The target, gas vesicle protein F (GvpF) from Haloferax mediterranei: MSDNLYTYGVIEQEDIELEIDGVAGAERVYTVDYRTLSAVVSDIDTTDPERTDEDVQVHNTVLQHVLEYDGGRTVVPMSFGMAFKNGRTLKGVMRGARRALRSALNDIEGTVELGVKIITSSEGGVSHDAIRADIGDRLSELSINETENDLFSDRLVVNKSYLVARDRRDDFDAAIDTIEEEYGDELTVQYTGPWAPYNFVDIHIGADQQRGR

The starting antibody Fv: VH: EVQLVESGGGLVKPGGSLRLSCAASGFTFSSYAMSWVRQTPEKRLEWVATISSGGSYTYFPDSVQGRFTISRDNAKNSLYLQMNSLRAEDTAVYYCARQKYYDFWSGYRAFDIWGQGTTVTVSS VL: DIVMTQTPLSLSVTPGQPASISCKSSQSLYHSDGKTYLNWYLQKPGQSPQLLIYEVSNRFSGVPDRFSGSGSGTDFTLKISRVEAEDVGVYYCMQGTHRPYTFGGGTKVEIK

In silico complex, binder last:
């Protein structure tokens, strides 16, 4: 039996054990503590898990569960494939990254990431600036931060990631509903999340792994 | 047959200007975002510009922002790159590239069709 | 700007043998829409780049199944299960998640 641990993310120290599907057929997700931090992990029989569409979805589903479980918490998400030989190795990596992890947890405390894409039924773009300004103002007021993504089609008028406090999430949801009602068939909204805030943290766990590539 | 054909490359002095063109055929040009990607003499690939399918939105890296302009004429199935204030480091083969399209919600941000390239040399 | 680091810089491979190319990004390539925009291109001698793999693991149309992509977050791999003479050229990874879009430095694959 291997002692390998697959890591989904890092949270404030908390004992969690969930009997849910994990990466590579794992049936349990639990925490490994290091001081004031906990790594969210599953047991895995390799340190180099194969990336499949199914397991990428499982990874994200686990992060969403942990993000929302039992009142929710702040989650620093790890990239897919962060697996370690044992708990000692994992704790060693957490020790080396402790300041960065703490800083990231503080920066995103009590927040989630939400994705918003909006397309119009109309072709061409002159009125699109007015729509973007209206929707942008309404959603930006409800968010802590935002990232604008490329508009690859003229019918795509909003493509943004939002960092939103949990206590403003219902207001954000309501704003999306109101936008859909006000614009009717003129807009179609794709509203995604909640996600752990991937686009609002710049954490590099396993810097030594990069050097050993 | 899906085709992109660049033209307009040449030799230009530093500080000069040049306009590249790309003629598209074999697909519905107006449905695709388009990009310019350049390859330096050291064989590095660099994204240069993107324009949305209708032409309303353009994007550039800082290295060319304010010096380059991207445009398209969907009636003529043509993409253009206006390059001003050219520098030696702009010397490259310039490729016209189509961004892969999956549906209205997803651009894969991949370049699925490339032209053969046109060479720009910036030299005194 | 996201730095894309490829290793090795070059490979010499006996025909029929496997090849593996690593691409590492300086930050996560996960997008808030739930996707990872990591692509692979091949530039054969004297040709333009061509798309091999998009969104980490999806083979583009017409790409043989001996090519496979894998990885996540910051660490990605392109594998060729049996290298053929037509596979020679320079392989580039590229990220399209965060503007500006950036490419790896390339990996030259040659036949011994």
């Amino acid at each position: 039996m291997s002692d390998n641990l697959y890591t989904y993310g890092v949270i404030e120290q908390e004992d969690i054990e969930l009997e849910i599907d994990g990466v590579a057929g794992a049936e349990r997700v639990y925490t490994v503590d290091y001081r004031t931090l906990s790594a969210v992990v599953s047991d895995i029989d390799t340190t180099d898990p194969e990336r499949t569409d199914e397991d990428v979805q499982v990874h994200n589903t686990v992060l969403q569960h942990v993000l929302e479980y039992d009142g929710g918490r702040t989650v620093v998400p790890m990239s897919f494939g962060m697996a370690f030989k044992n708990g000692r190795t994992l704790k060693g990596v957490m020790r080396g990254a402790r300041r960065a992890l703490r800083s990231a947890l503080n920066d995103i405390e009590g927040t989630v990431e939400l994705g918003v894409k909006i397309i119009t039924s109309s072709e061409g773009g002159v009125s699109h600036d007015a729509i973007r300004a209206d929707i942008g103002d309404r959603l930006s007021e409800l968010s802590i931060n935002e990232t604008e993504n490329d508009l690859f089609s003229d019918r795509l008028v909003v493509n943004k990631s939002y960092l939103v406090a949990r206590d403003r999430r219902d207001d954000f949801d309501a704003a999306i509903d109101t936008i859909e009602e006000e614009y009717g068939d003129e807009l179609t909204v794709q509203y995604t999340g909640p996600w752990a805030p991937y686009n609002f943290v710049d954490i590099h766990i396993g810097a030594d792994q990069q050097r050993g590539r | 047959e899906v085709q992109l054909v660049e033209s307009g490359g040449g030799l230009v002095k530093p500080g000069g200007s040049l306009r590249l063109s790309c003629a598209a055929s074999g697909f519905t040009f107006s449905s695709y975002a388009m990009s310019w990607v350049r390859q330096t003499p050291e064989k590095r690939l660099e994204w240069v510009a993107t324009i949305s399918s209708g032409g309303s939105y353009t994007y550039f890296p800082d290295s060319v922002q304010g010096r380059f302009t991207i445009s398209r004429d969907n009636a003529k199935n043509s993409l253009y790159l206006q390059m001003n204030s050219l520098r030696a480091e702009d010397t490259a083969v310039y490729y016209c590239a189509r961004q892969k399209y999956y549906d209205f919600w997803s651009g894969y941000r991949a370049f699925d069709i490339w032209g053969q390239g046109t060479t720009v040399t910036v030299s005194s | 700007d996201i730095v894309m680091t490829q290793t090795p810089l070059s490979l010499s491979v006996t025909p029929g043998q496997p090849a593996s190319i690593s691409c590492k990004s300086s930050q996560s390539l996960y997008h808030s829409d739930g996707k990872t925009y990591l692509n692979w291109y091949l530039q054969k001698p004297g040709q333009s780049p061509q798309l091999l793999i998009y969104e980490v693991s999806n083979r583009f149309s017409g790409v043989p199944d001996r090519f496979s992509g894998s990885g996540s977050g910051t660490d990605f791999t392109l594998k060729i299960s049996r290298v053929e003479a037509e596979d020679v050229g320079v392989y580039y990874c590229m990220q399209g998640t965060h503007r500006p879009y950036t490419f790896g430095g390339g990996t030259k694959v040659e036949i011994k």

The site spans target helices (D53, N60), strands (K117, N149, S161) and loops (R51, D150 to L156, W195, Y198), mixing charged, polar and aromatic side chains. Binder residues are tagged VH or VL and numbered sequentially along each chain; untagged residues are the target's.

All structures and binding effects here come from computation, not measurement. Each mutant is compared with the parent sequence, the best design so far. The first parent has no reliable predicted pose.

## Mutant 1: VL D33Y + G34N

Both swaps lie in CDR-L1, where the old residues have no assignable contacts. The predicted verdict is inconsequential. Trading a charge for a ring and glycine for an amide leaves the pose unsettled, and the parent stays.

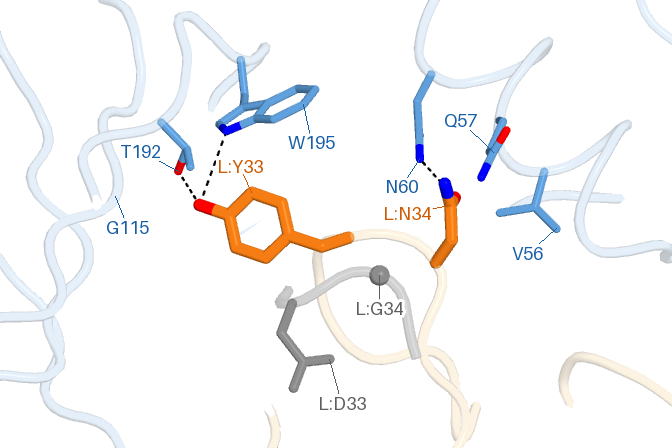
VL D33Y + G34N near N60 and W195, with the old binder overlaid on the new pose, old side chains gray, new ones orange and target residues blue. Only one of the repeated predictions is pictured each time, with dashes for its possible hydrogen bonds; the discussion ignores those that don't recur across predictions.

## Mutant 2: VL T97I + R99L

Two polar CDR-L3 residues, also without known partners, become hydrophobic. The complex is likely no different from the parent's. No dependable pose emerges, and both swaps are dropped.

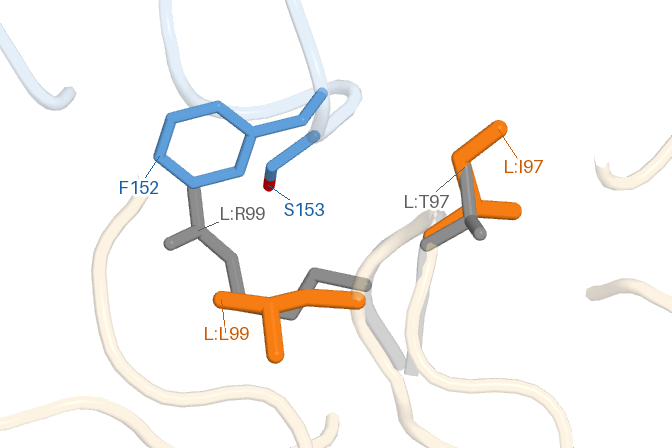
VL T97I + R99L with F152 and S153, the old binder overlaid on the new pose.

## Mutant 3: VL S28R

A CDR-L1 serine with no defined contacts becomes a long, positive arginine. This mutant is predicted to bind as poorly as the parent sequence. Its placement remains uncertain, so the parent stands.

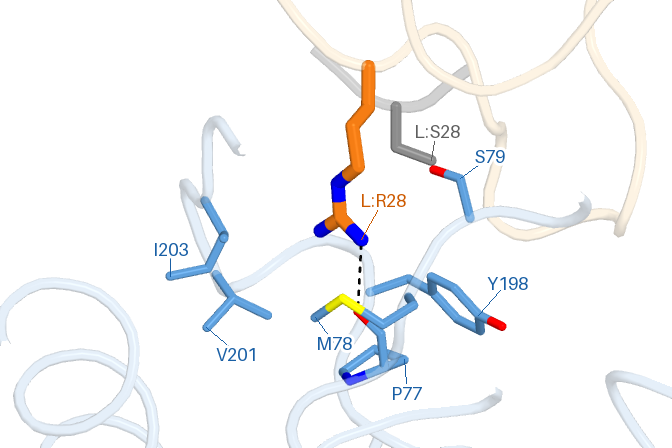
VL S28R with S79, Y198 and V201.

## Mutant 4: VH Q99H + VL S28R + VL G34N

Two earlier CDR-L1 swaps join one in CDR-H3, still with no prior contacts to compare. Adding them should make binding far tighter, and this becomes the parent sequence.

A pose now appears: VH H99 rests against F152, VL N34 hydrogen-bonds to N60, and VL R28 grazes S79. The histidine ring plausibly suits the aromatic F152. It is the only new swap, but it is never tested alone and may need the others.

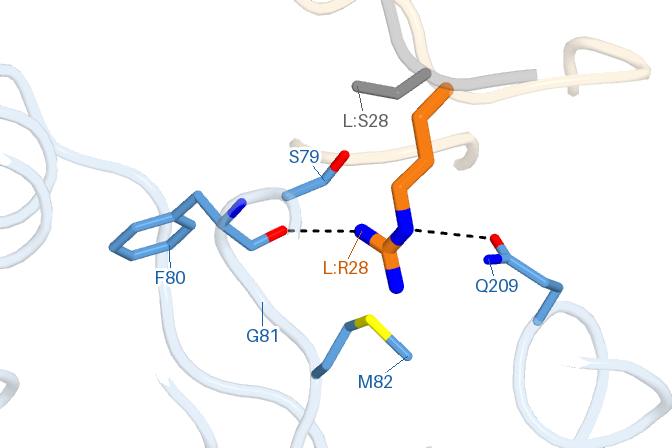
VL S28R near S79 and F80, the old binder overlaid on the new pose.

## Mutant 5: VH S35H

This CDR-H1 serine makes no lasting contact. The computed verdict on the swap is neutral, and it is not kept. The histidine just reaches F152. CDR-H2 gains contacts with S153, D154 and H128, perhaps offset by lost hydrogen bonds to D154 and N60.

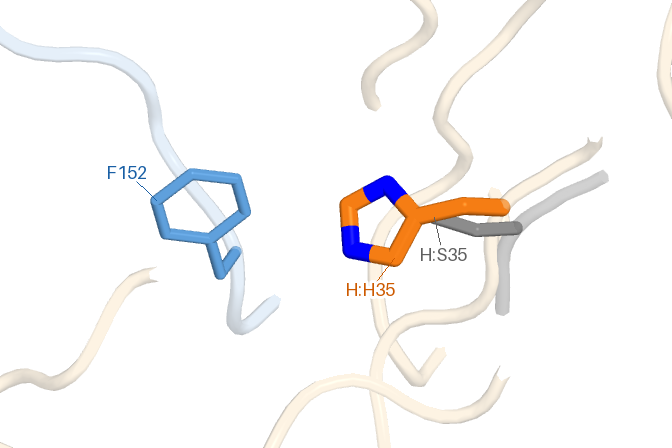
VH S35H beside F152.

## Mutant 6: VL D33Y + N34G + K35E

In CDR-L1, VL D33 grazes K117, VL N34 bonds to N60, and VL K35 has no steady partner. The predicted effect is detrimental, so the parent stays.

VL Y33 lies against T192 and W195, bonding to T192 and, through its backbone, N60. The VL G34 backbone bonds to R51, which VL E35 brushes. VH gains packing on F152 and S153 but loses contacts with D154 and R155. These mixed changes do not clearly explain the decline.

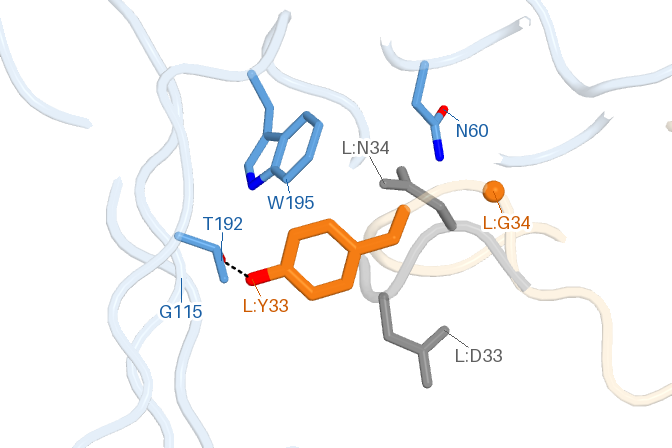
VL D33Y + N34G with N60, T192 and W195, the old binder overlaid on the new pose.

## Mutant 7: VH G107D

This CDR-H3 glycine has no regular target partner. With aspartate there, the complex is likely about as tight as before, and the swap is dropped. VH D107 meets F152 and hydrogen-bonds to N159, but stripping water from a carboxylate may cost what those contacts earn.

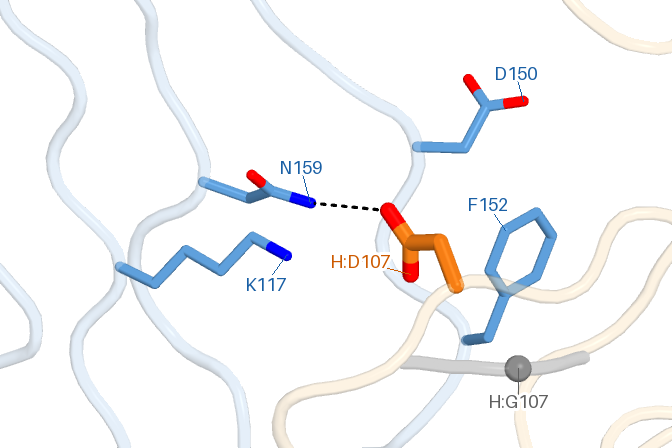
VH G107D among K117, D150, F152 and N159.

## Mutant 8: VL S32Q + D33Y + E55Y

VL S32 lightly touches N149, S161 and N199, VL D33 grazes K117, and VL E55 in CDR-L2 has no steady contact. The mutant is predicted to be a slightly better binder and becomes the parent sequence.

VL Q32 hydrogen-bonds to S161. VL Y33 nestles against W195 and Y198, bonding to W195 and, by its backbone, N60. VL Y55 skims R51 and D53, while VL N34 gains bonds to R51, H59 and the F80 backbone. Aromatic packing within this polar network may explain the small gain.

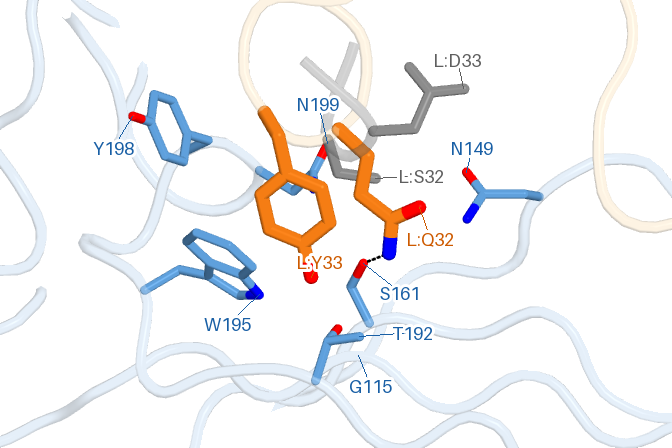
VL S32Q + D33Y with S161, W195 and Y198, the old binder overlaid on the new pose.

## Mutant 9: VH S35H + VH K100T + VL F60A

These residues, in CDR-H1, CDR-H3 and CDR-L2 respectively, all lack steady target contacts. Together the swaps should tighten binding, and all are carried forward.

Only VH H35 reaches the target, brushing F152, and alone it made no difference in an earlier parent. Elsewhere, VH Y102 meets L156, the VH F104 backbone bonds to K117, and VL Y30 meets Y198. The benefit may be indirect, through loop shape, but the contacts do not identify its source.

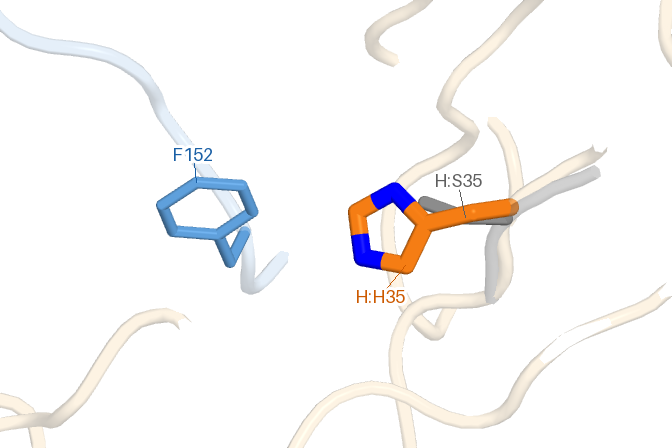
VH S35H next to F152.

## Mutant 10: VL T36D + N58K

VL T36 in CDR-L1 only grazes R51, and VL N58 in CDR-L2 has no steady partner. The predicted binding verdict is favorable, and both swaps enter the parent sequence.

VL D36 forms a salt bridge with R51, and VL K58 another with D53. VH S53 also bonds to D154 through its backbone. Matching two neighboring, opposite target charges is the likely reason, though the swaps' shares cannot be separated.

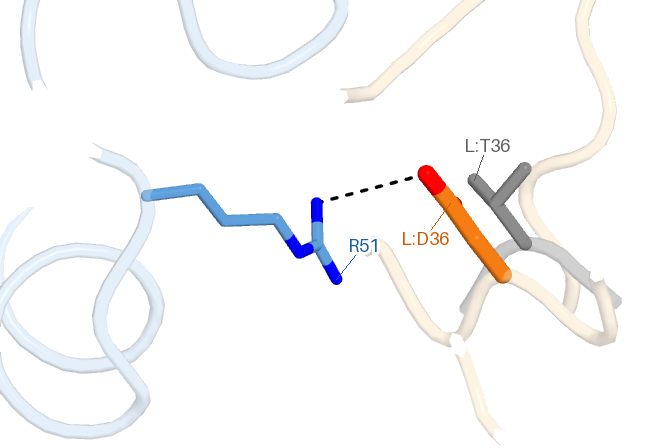
VL T36D beside R51.

## Mutant 11: VH S52N + VL Y30V + VL Y33M

VH S52 in CDR-H2 touches F152 and bonds to D154. VL Y30 rests on S79 and Y198, while VL Y33 packs against E113, W195 and Y198, bonding to the first two. The computed verdict is detrimental, and the parent stays.

VH N52 keeps F152 but loses D154, as do backbone bonds from VH S53, VH G54 and VH G55. VL V30 scarcely reaches its partners, and VL M33 still packs but lacks tyrosine's side-chain hydrogen bonds. Either the disturbed CDR-H2 turn or the missing rings could be responsible.

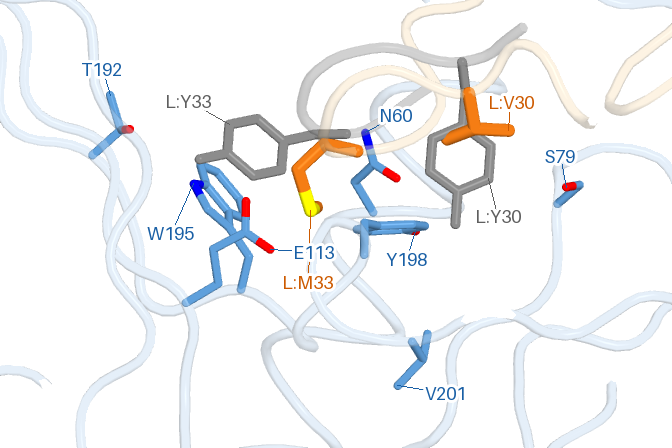
VL Y30V + Y33M with S79, E113, W195 and Y198.

## Mutant 12: VL Q32N + N34G

VL Q32 bonds to S161, and VL N34 to R51, N60 and the F80 backbone. The mutant complex is likely no tighter or looser, so neither swap is kept.

VL N32 bonds to N149 instead, and VL G34 merely brushes R51 and Y198. New contacts elsewhere, including a salt bridge from VL K24 to D208, may compensate, or the lost bonds may be worth little.

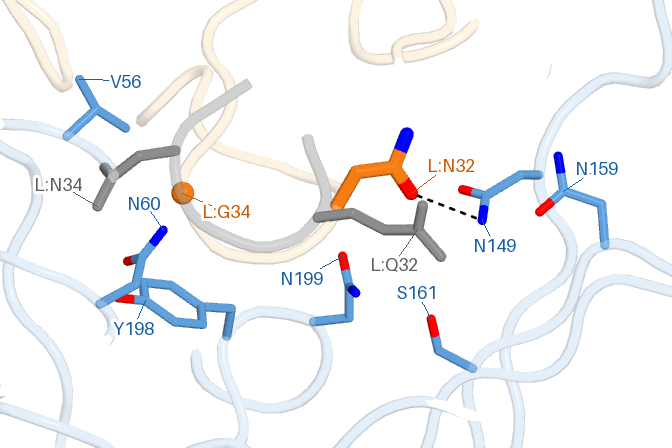
VL Q32N + N34G with N60, N149, S161 and Y198.

## Mutant 13: VL Q32N + K35E

VL Q32 bonds to S161, while VL K35 sits near the likewise positive K117. This mutant is expected to bind about as well as the parent sequence, which stays.

VL N32 bonds to S161 and N199, and VL E35 finds no steady partner. Any relief from repulsion may be offset by losses such as the bond from VL Y33 to E113.

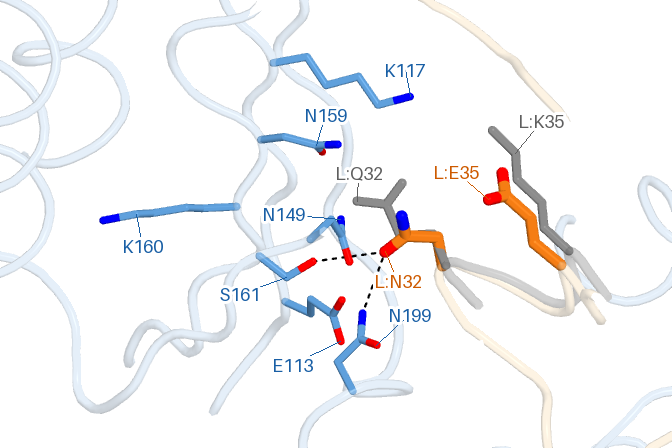
VL Q32N + K35E with E113, K117, S161 and N199.

## Mutant 14: VH Y108H + VL K35E

VH Y108 in CDR-H3 has no lasting contact, and VL K35 again lies near K117. These swaps should leave binding about the same, and they are dropped.

VH H108 remains unengaged, and VL E35 grazes R51. VH W105 gains contacts with K117, I119 and T188, but VL Y33 again loses its E113 bond. The like-charge pairing seems a minor burden at most.

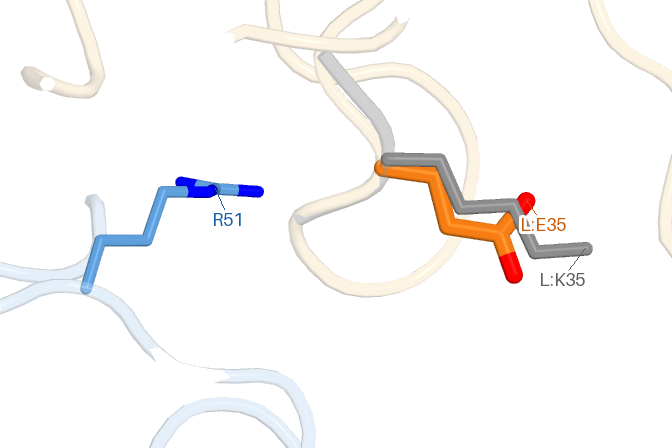
VL K35E beside R51.

## What the target wants

The best design, predicted to bind far better than the start, is: VH: EVQLVESGGGLVKPGGSLRLSCAASGFTFSSYAMHWVRQTPEKRLEWVATISSGGSYTYFPDSVQGRFTISRDNAKNSLYLQMNSLRAEDTAVYYCARHTYYDFWSGYRAFDIWGQGTTVTVSS VL: DIVMTQTPLSLSVTPGQPASISCKSSQRLYHQYNKDYLNWYLQKPGQSPQLLIYYVSKRASGVPDRFSGSGSGTDFTLKISRVEAEDVGVYYCMQGTHRPYTFGGGTKVEIK

It carries VH S35H + Q99H + K100T and VL S28R + S32Q + D33Y + G34N + T36D + E55Y + N58K + F60A. Its interface is modelled with moderate confidence, and every retained swap arrived in a group.

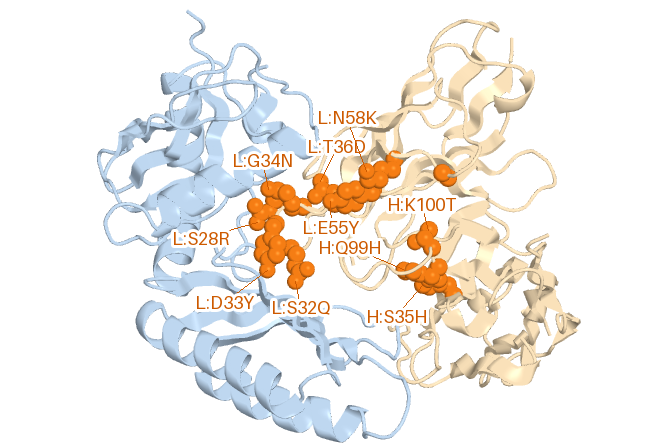
The final complex, with the target pale blue, the binder pale orange and side chains changed from the start as orange spheres.

The predictions favor rings around the F152 loop: VH H99 and VH Y102 on F152, and VH F104 against L156 and I119. Small residues from VH S52 to VH S56 cradle D154 with hydrogen bonds, while VH R109 and VL R99 pair with D150.

Across the rest of the site, they favor tyrosines at VL 30 and VL 33 against the W195 and Y198 patch, an amide at VL 32 near S161, an acid at VL 36 for R51, and a base at VL 58 for D53. VL N34 bonds widely but appears replaceable in some settings, and reversing the VL K35 charge offers no predicted gain in the combinations tried.

The predictions argue against enlarging VH S52 while removing the CDR-L1 tyrosines, and against counting a new contact as a gain before checking what is lost elsewhere.